The surface covered by this nanobody, on a bacterial 8-oxo-dGTP diphosphatase, consists of strands bearing aromatic, aliphatic and charged side chains, flanked by two loops and the start of a helix. The structures were computed, and every effect on binding is a call made from a model of the interface, with nothing measured.

Target: MKKQTPVKVVAAVIEKDGKVLIAKRRQGDILAGKWEFPGGKIDSGETAEEALKRELHEELDIETEVQDFICSSRYDYEHLSVELLAYRVLHISGDITPHVHDEVRWVLLDDLCAYDFPAANEEIVRRLSSCLDV

Starting nanobody: DVQLVESGGGVVQPGGSLRLSCVASGYLISYTANGWYRQAPGKEREKVAHIKPDGSTDYADSAKGRFTISRDESKNTVYLQMNSLRPEDTAAYYCRAVFGEVSLDYWGQGTLVTVSS

Predicted starting complex, target first:
Amino acid sequence: MKKQTPVKVVAAVIEKDGKVLIAKRRQGDILAGKWEFPGGKIDSGETAEEALKRELHEELDIETEVQDFICSSRYDYEHLSVELLAYRVLHISGDITPHVHDEVRWVLLDDLCAYDFPAANEEIVRRLSSCLDV
Amino acid sequence: DVQLVESGGGVVQPGGSLRLSCVASGYLISYTANGWYRQAPGKEREKVAHIKPDGSTDYADSAKGRFTISRDESKNTVYLQMNSLRPEDTAAYYCRAVFGEVSLDYWGQGTLVTVSS
Repeated sequence: MKKQTPVKVVAAVIEKDGKVLIAKRRQGDILAGKWEFPGGKIDSGETAEEALKRELHEELDIETEVQDFICSSRYDYEHLSVELLAYRVLHISGDITPHVHDEVRWVLLDDLCAYDFPAANEEIVRRLSSCLDV
Repeated sequence: DVQLVESGGGVVQPGGSLRLSCVASGYLISYTANGWYRQAPGKEREKVAHIKPDGSTDYADSAKGRFTISRDESKNTVYLQMNSLRPEDTAAYYCRAVFGEVSLDYWGQGTLVTVSS
């Protein structure tokens, strides 16, 4: 089997007062109605930190500081591998203004189970809360 | 090496038909939700049609009844059949693929459709 370098995607966990910021995918999007931690693909020549800052500025109009690594998860498709890297992120400045999402919401960690996430984001939820543990 | 390449655009008269193709390489289209979007000059990019891995489809109101999205997994290709074309359908048409588990998406470079007499 030929081993390929995975495509890397970053996700931001922005915490405030025991809550985290999640964003709802816009109606009309292929993933409409799902929630996610904001982020995106790492572009050629970027570090994970640079990608997070860029994505958060573009998507939410905020300036941020990347902090601790939380977890990674890997998804292998035939001919393609994807690795999602989740980081804690500090909100430095800017009013959170969703440009590509229908809604943003501050959610208590224990309430995250009530939201429908893509599989890779559910792994982040498991690291932040026991609400998905059975 | 994910790549989406659209083709099949061109110039047609009102009422005409075109079939757009999006050939995917570097992954299998069975893993993704796929869609067609369009952007007219000076306007925002908008949804035209989606097809999910389970085969279910969803259309913009402007496309319903005239356009059909389909796929052929043996050719790793997504299609948009466009019938009864109107001048307001003039736009660049883009193919999109989304890996739903990881929210990773890719876009093609687009193919131009011009509907004019």

Numbering is sequential along each chain, with no antibody scheme applied. Initially, CDR3 lay across the target's strands, CDR1 reached the loop containing target E78, and all three CDRs met the loop containing target I30. Each variant was built on and compared with the baseline, the best design up to that point.

## Variant 1: V98T + L104I

In CDR3, V98 packed against target I30 and L31, and L104 against target V7, K41 and V82. The calculation had no clear preference, so the baseline stayed. T98 kept both partners, while I104 touched target V9 and V82. Binder S103 gained hydrogen bonds to target R25 and E36, and binder D105 a salt bridge to R25. Either these similarly sized replacements mattered little, or gains and losses cancelled.

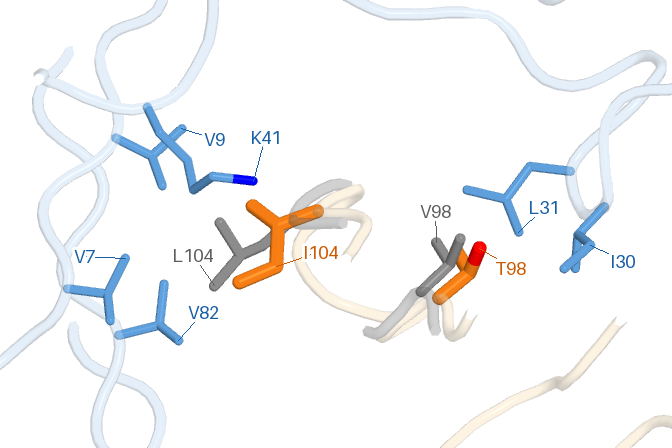
V98T + L104I near target V7, V9, I30, L31, K41 and V82, with old side chains gray, new ones orange and target residues blue. Each close-up shows one of several predicted models, with close polar atoms joined by dashes; only those that persist from model to model count as bonds in the text.

## Variant 2: Y27R + E101K

Y27 in CDR1 grazed target E78 and L80. E101 in CDR3 packed on target Y75 and A119, hydrogen-bonded to Y77 and paired its backbone with that of A120. The variant was disfavored by the calculation and dropped. R27 formed a salt bridge with target E78, but binder L28 lost its packing there, and K101 lacked the bond to Y77. The new ion pair may not have repaid those losses.

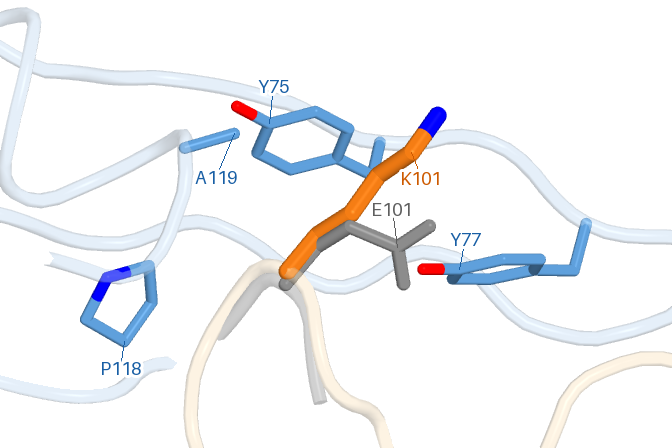
E101K with target Y75, Y77, P118 and A119.

## Variant 3: N34V + H50F

N34 in CDR1 only brushed target I30, while H50 in CDR2 rested on target D29 and I30. The calculation disfavored this pair. V34 made no consistent contact and F50 kept only I30, although binder Y27 gained packing on target L80. Both edits removed polar groups, which may suit a loop with an aspartate and accessible backbone.

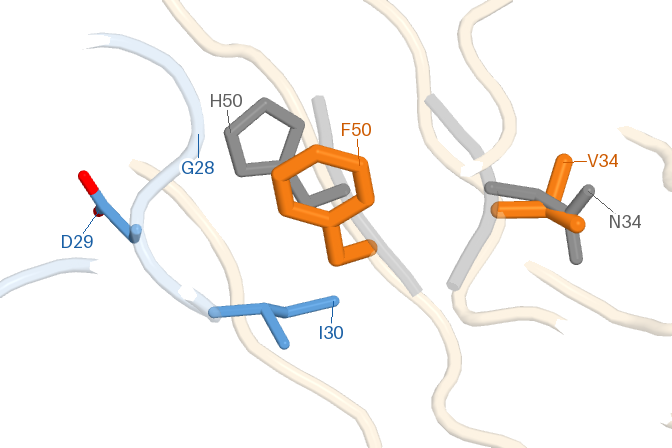
N34V + H50F beside target G28, D29 and I30.

## Variant 4: E101V + V102T

E101 held its hydrogen bond to target Y77, and its CDR3 neighbor V102 packed on target Y75 and V82. These edits were disfavored. Packing survived and V101 added a backbone bond to target A119, but the Y77 bond disappeared again. That loss, or the hydroxyl of T102 in a nonpolar spot, could explain the result.

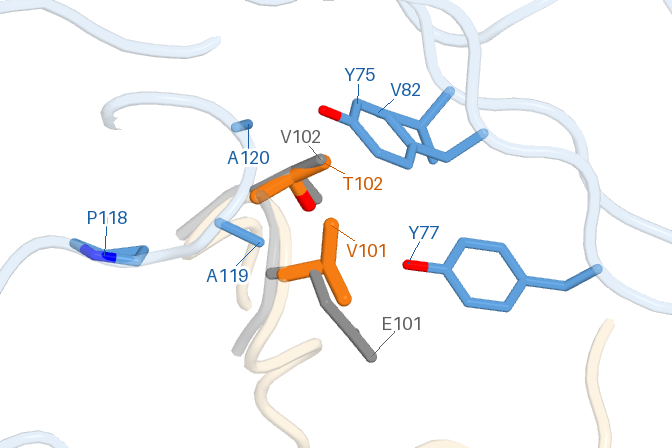
E101V + V102T among target Y75, Y77, V82, A119 and A120.

## Variant 5: F99V + V102A

F99 in CDR3 lay against target Y77 and L80, and V102 against target Y75 and V82. The calculation strongly disfavored the variant. The model could no longer place the nanobody with confidence. Shrinking both side chains probably removed too much hydrophobic surface, though their shares cannot be separated.

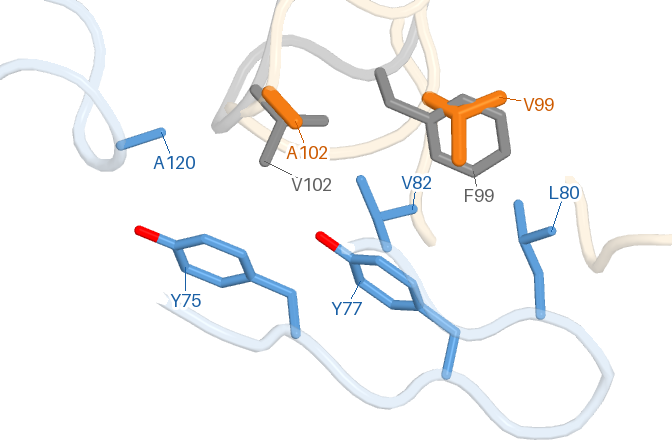
F99V + V102A with target Y75, Y77, L80 and V82.

## Variant 6: N34D + K52Y

N34 and the CDR2 residue K52 each made only glancing contact with target I30. This combination was favored by the calculation and became the baseline. D34 remained peripheral, whereas Y52 packed on I30 and hydrogen-bonded to its backbone. Tyrosine offers both a ring and a hydroxyl, a plausible fit here, but the aspartate may also have contributed.

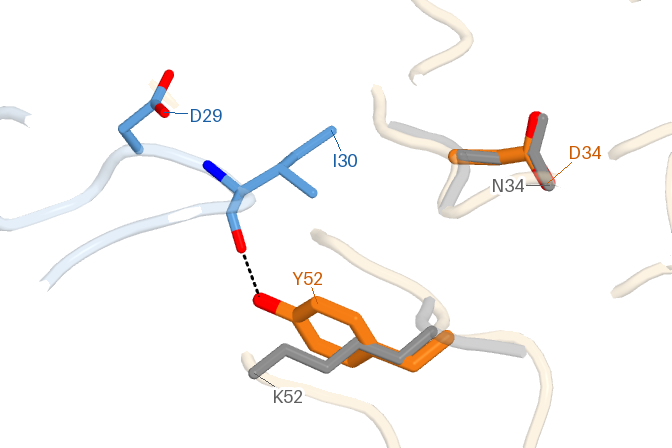
N34D + K52Y next to target D29 and I30.

## Variant 7: G26Q + E101D

G26 in CDR1 skimmed target H79 and L80, while E101 reached target Y75, Y77, A119 and A120. The pair was disfavored and left behind. Q26 made only marginal contacts. D101 retained A119 and A120 but lost both tyrosines, and packing also lapsed between binder H50 and target D29, and binder L104 and target V9. Aspartate keeps the charge but is one carbon shorter, suggesting that reach matters at 101.

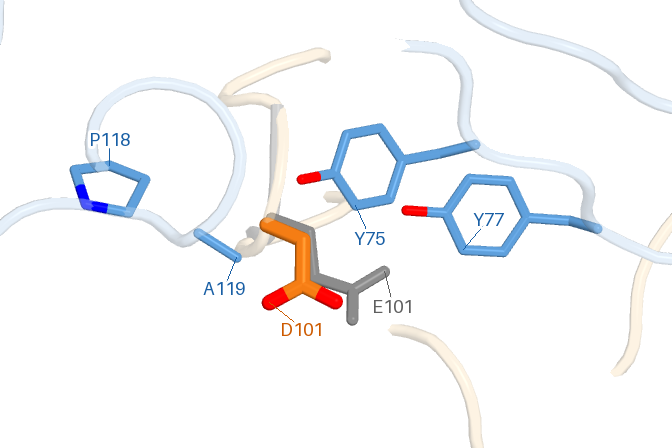
E101D with target Y75, Y77, P118 and A119.

## Variant 8: Y31D

Y31 in CDR1 packed against target Y77 and E78. The edit was neither favored nor disfavored, and was not kept. D31 still touched Y77 but no longer E78. The ring therefore seemed dispensable in this baseline.

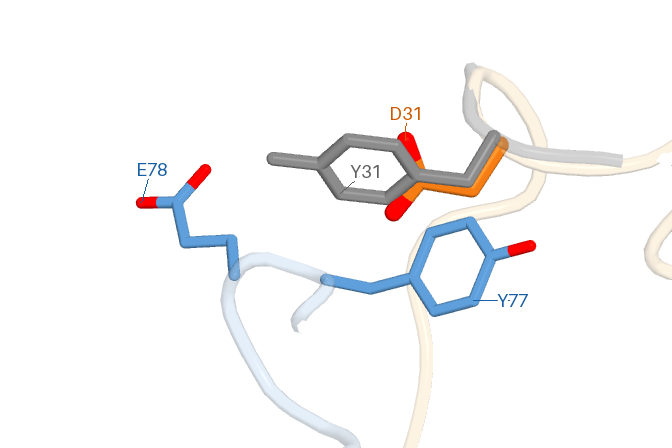
Y31D beside target Y77 and E78.

## Variant 9: Y31W + F99L

Both old rings touched target Y77, with Y31 also meeting target E78 and F99 meeting target L80. The calculation disfavored the variant by a wide margin. W31 preserved its contacts, but L99 lost L80. Binder E101 and L104 lost packing on target Y75 and V9, respectively, while binder R96 gained target I30. Leucine may be unable to span the phenylalanine's site, although the bulky tryptophan could share the blame.

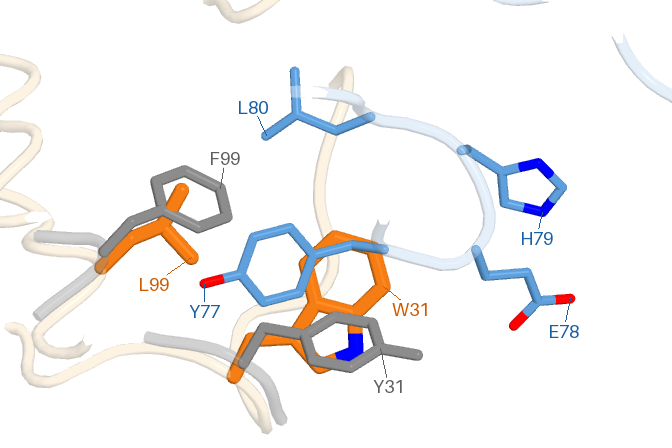
Y31W + F99L with target Y77, E78, H79 and L80.

## Variant 10: L28K + F99A

L28 in CDR1 rested on target E78 and H79, and F99 bridged target Y77 and L80. This variant was heavily disfavored, and no reliable binding arrangement emerged. Removal of the ring at 99 again looked the likeliest cause, but the lysine's effect was not isolated.

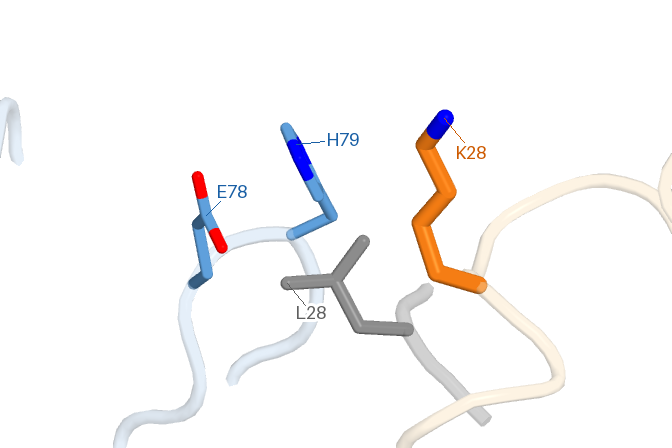
L28K near target E78 and H79.

## Variant 11: L28Y + G100E

L28 packed on target E78 and H79, while G100 in CDR3 hardly reached target L31 and P118. The calculation favored these edits, and both joined the baseline. Y28 kept the leucine's partners and added a hydrogen bond to H79, and E100 packed on target L31. Either addition, or both, could account for the gain.

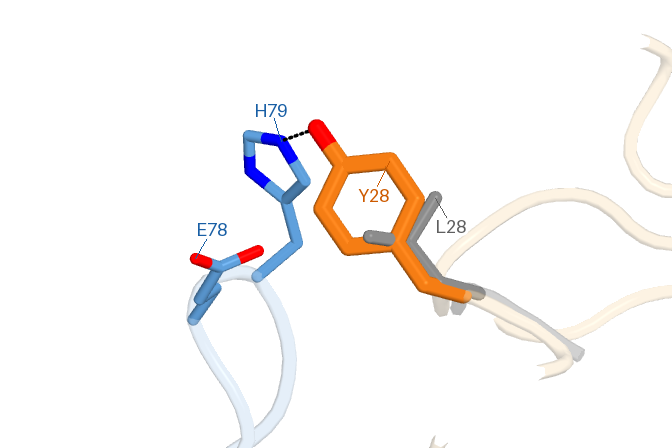
L28Y against target E78 and H79.

## Variant 12: F99E

F99 still sat on target Y77 and L80. Its replacement was strongly disfavored by the calculation, which left the nanobody's placement uncertain. This single edit showed how much the modelled complex depended on position 99. A carboxylate is probably a poor substitute for a ring against aromatic and aliphatic neighbors.

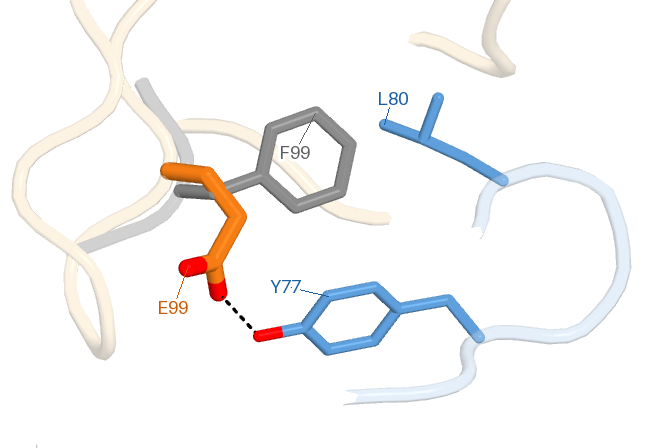
F99E with target Y77 and L80.

## Variant 13: A33P

A33 in CDR1 packed on target I30. The calculation sharply disfavored the edit. P33 still touched I30, but binder Y31 lost target Y77, binder H50 lost target D29, and binder Y52 lost its bond to the I30 backbone. Proline restricts the backbone and lacks an amide hydrogen, so it may have distorted this part of the binder.

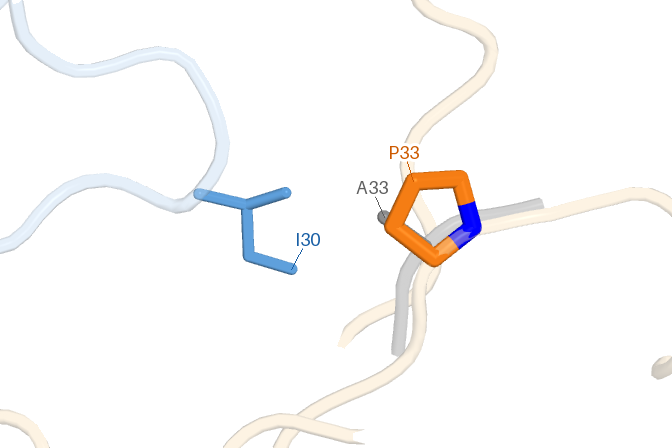
A33P next to target I30.

## Variant 14: A33F + V98I

A33 and V98 both contacted target I30. The pair was strongly disfavored. Both replacements kept that contact, I98 also reached target L31, and binder E100 formed a salt bridge with target K34. However, binder H50 lost target D29, and the Y52 hydrogen bond was again absent. Extra bulk may have crowded the target loop, and the added contacts did not rescue the design.

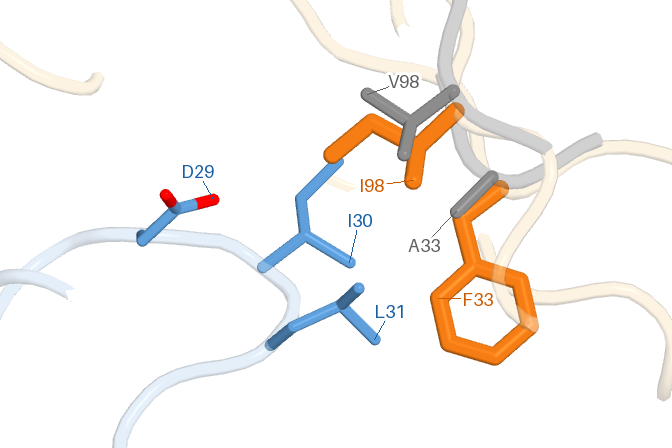
A33F + V98I around target D29, I30 and L31.

## Variant 15: G35I + L104I

G35, at the end of CDR1, scarcely touched target I30, and L104 packed on target V7, K41 and V82. The calculation disfavored this variant. I35 packed on I30, I104 traded V7 for V9, and binder D105 gained a backbone hydrogen bond to target K41. Binder A33 lost its I30 contact, and the same H50 and Y52 interactions lapsed. Since L104I had appeared in a neutral variant, crowding by I35 is the more likely explanation.

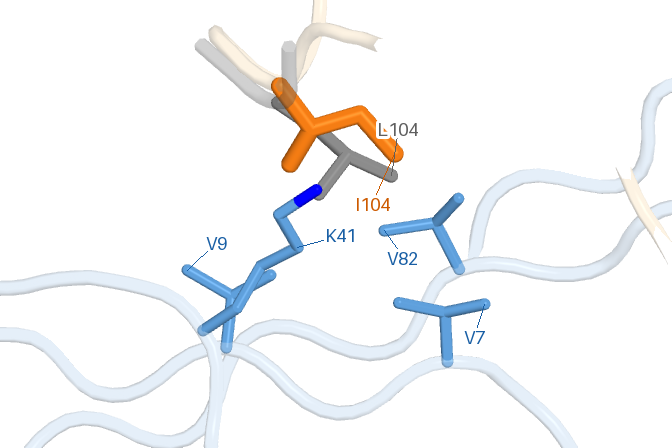
L104I among target V7, V9, K41 and V82.

## Variant 16: R96V

R96, at the base of CDR3, formed a salt bridge with target D29 but also lay close to the positive target R25. The edit was favored by the calculation and adopted. V96 only grazed target I30, while the binder's framework Y37 now packed on target G28 and hydrogen-bonded to the G28 and I30 backbone. Removing arginine probably relieved repulsion and let the loop settle against the framework.

Binder L104 lost target V7, and the H50 contact with D29 and the Y52 hydrogen bond disappeared here too. Those last two losses alone therefore seem insufficient to explain the preceding setbacks.

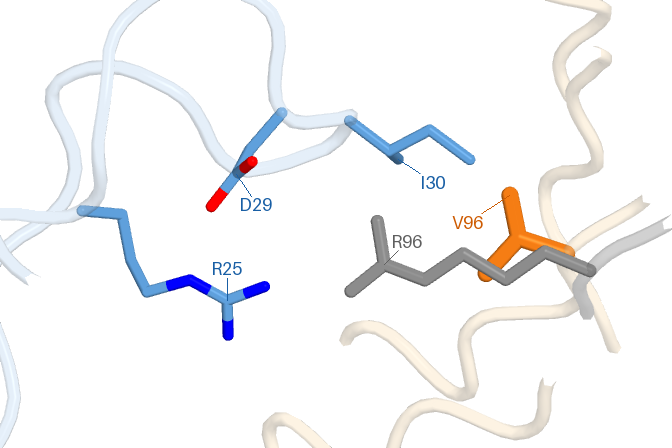
R96V with target R25, D29 and I30.

## Variant 17: G26H

G26 lay at the rim, just brushing target L80. The calculation was essentially indifferent, and the baseline stood. H26 touched L80 just as lightly, so its ring apparently found little to engage.

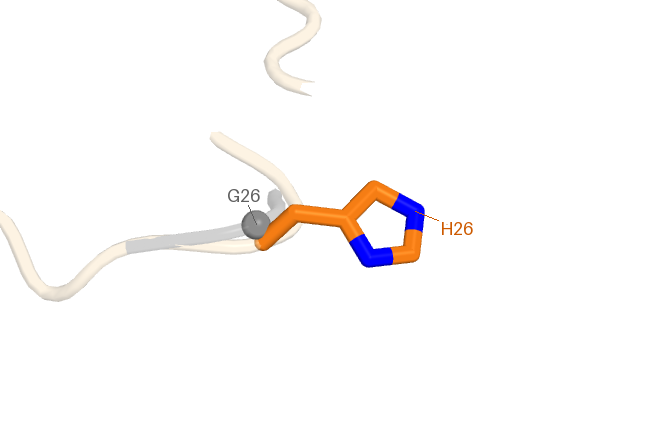
G26H, with no target residue close enough to be drawn.

## The final design

The best design was variant 16, carrying L28Y + N34D + K52Y + R96V + G100E. The calculation favored it far above the starting nanobody and modelled its interface with confidence.

Final nanobody: DVQLVESGGGVVQPGGSLRLSCVASGYYISYTADGWYRQAPGKEREKVAHIYPDGSTDYADSAKGRFTISRDESKNTVYLQMNSLRPEDTAAYYCVAVFEEVSLDYWGQGTLVTVSS

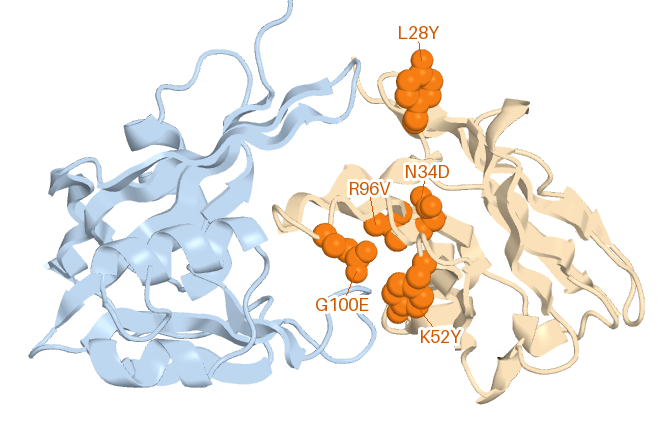
The whole final complex, with the target pale blue, the binder pale orange and side chains that differ from the start shown as orange spheres.

For this target, the predictions favored a hydrophobic CDR3 core, above all phenylalanine at 99 against target Y77 and L80. Every variant that replaced it was strongly disfavored. Binder V102 and L104 extended that core over target V82. Glutamate at 101 appeared to have the length and chemistry to reach target Y77 while its backbone paired with A119 and A120, although its replacements were never tested alone.

Around target I30, the predictions favored keeping binder 33 and 35 small and leaving Y37 and H50 free to hydrogen-bond to the loop's backbone. Near target R25, they preferred valine to arginine at 96, and the final model had binder S103 and D105 engaging R25. Tyrosines at 28 and 52, aspartate at 34 and glutamate at 100 were favored within pairs, while positions 26 and 31 each tolerated a substitution. The main things to avoid were losing the ring at 99, putting proline or added bulk beside target I30, and placing positive charge near target R25.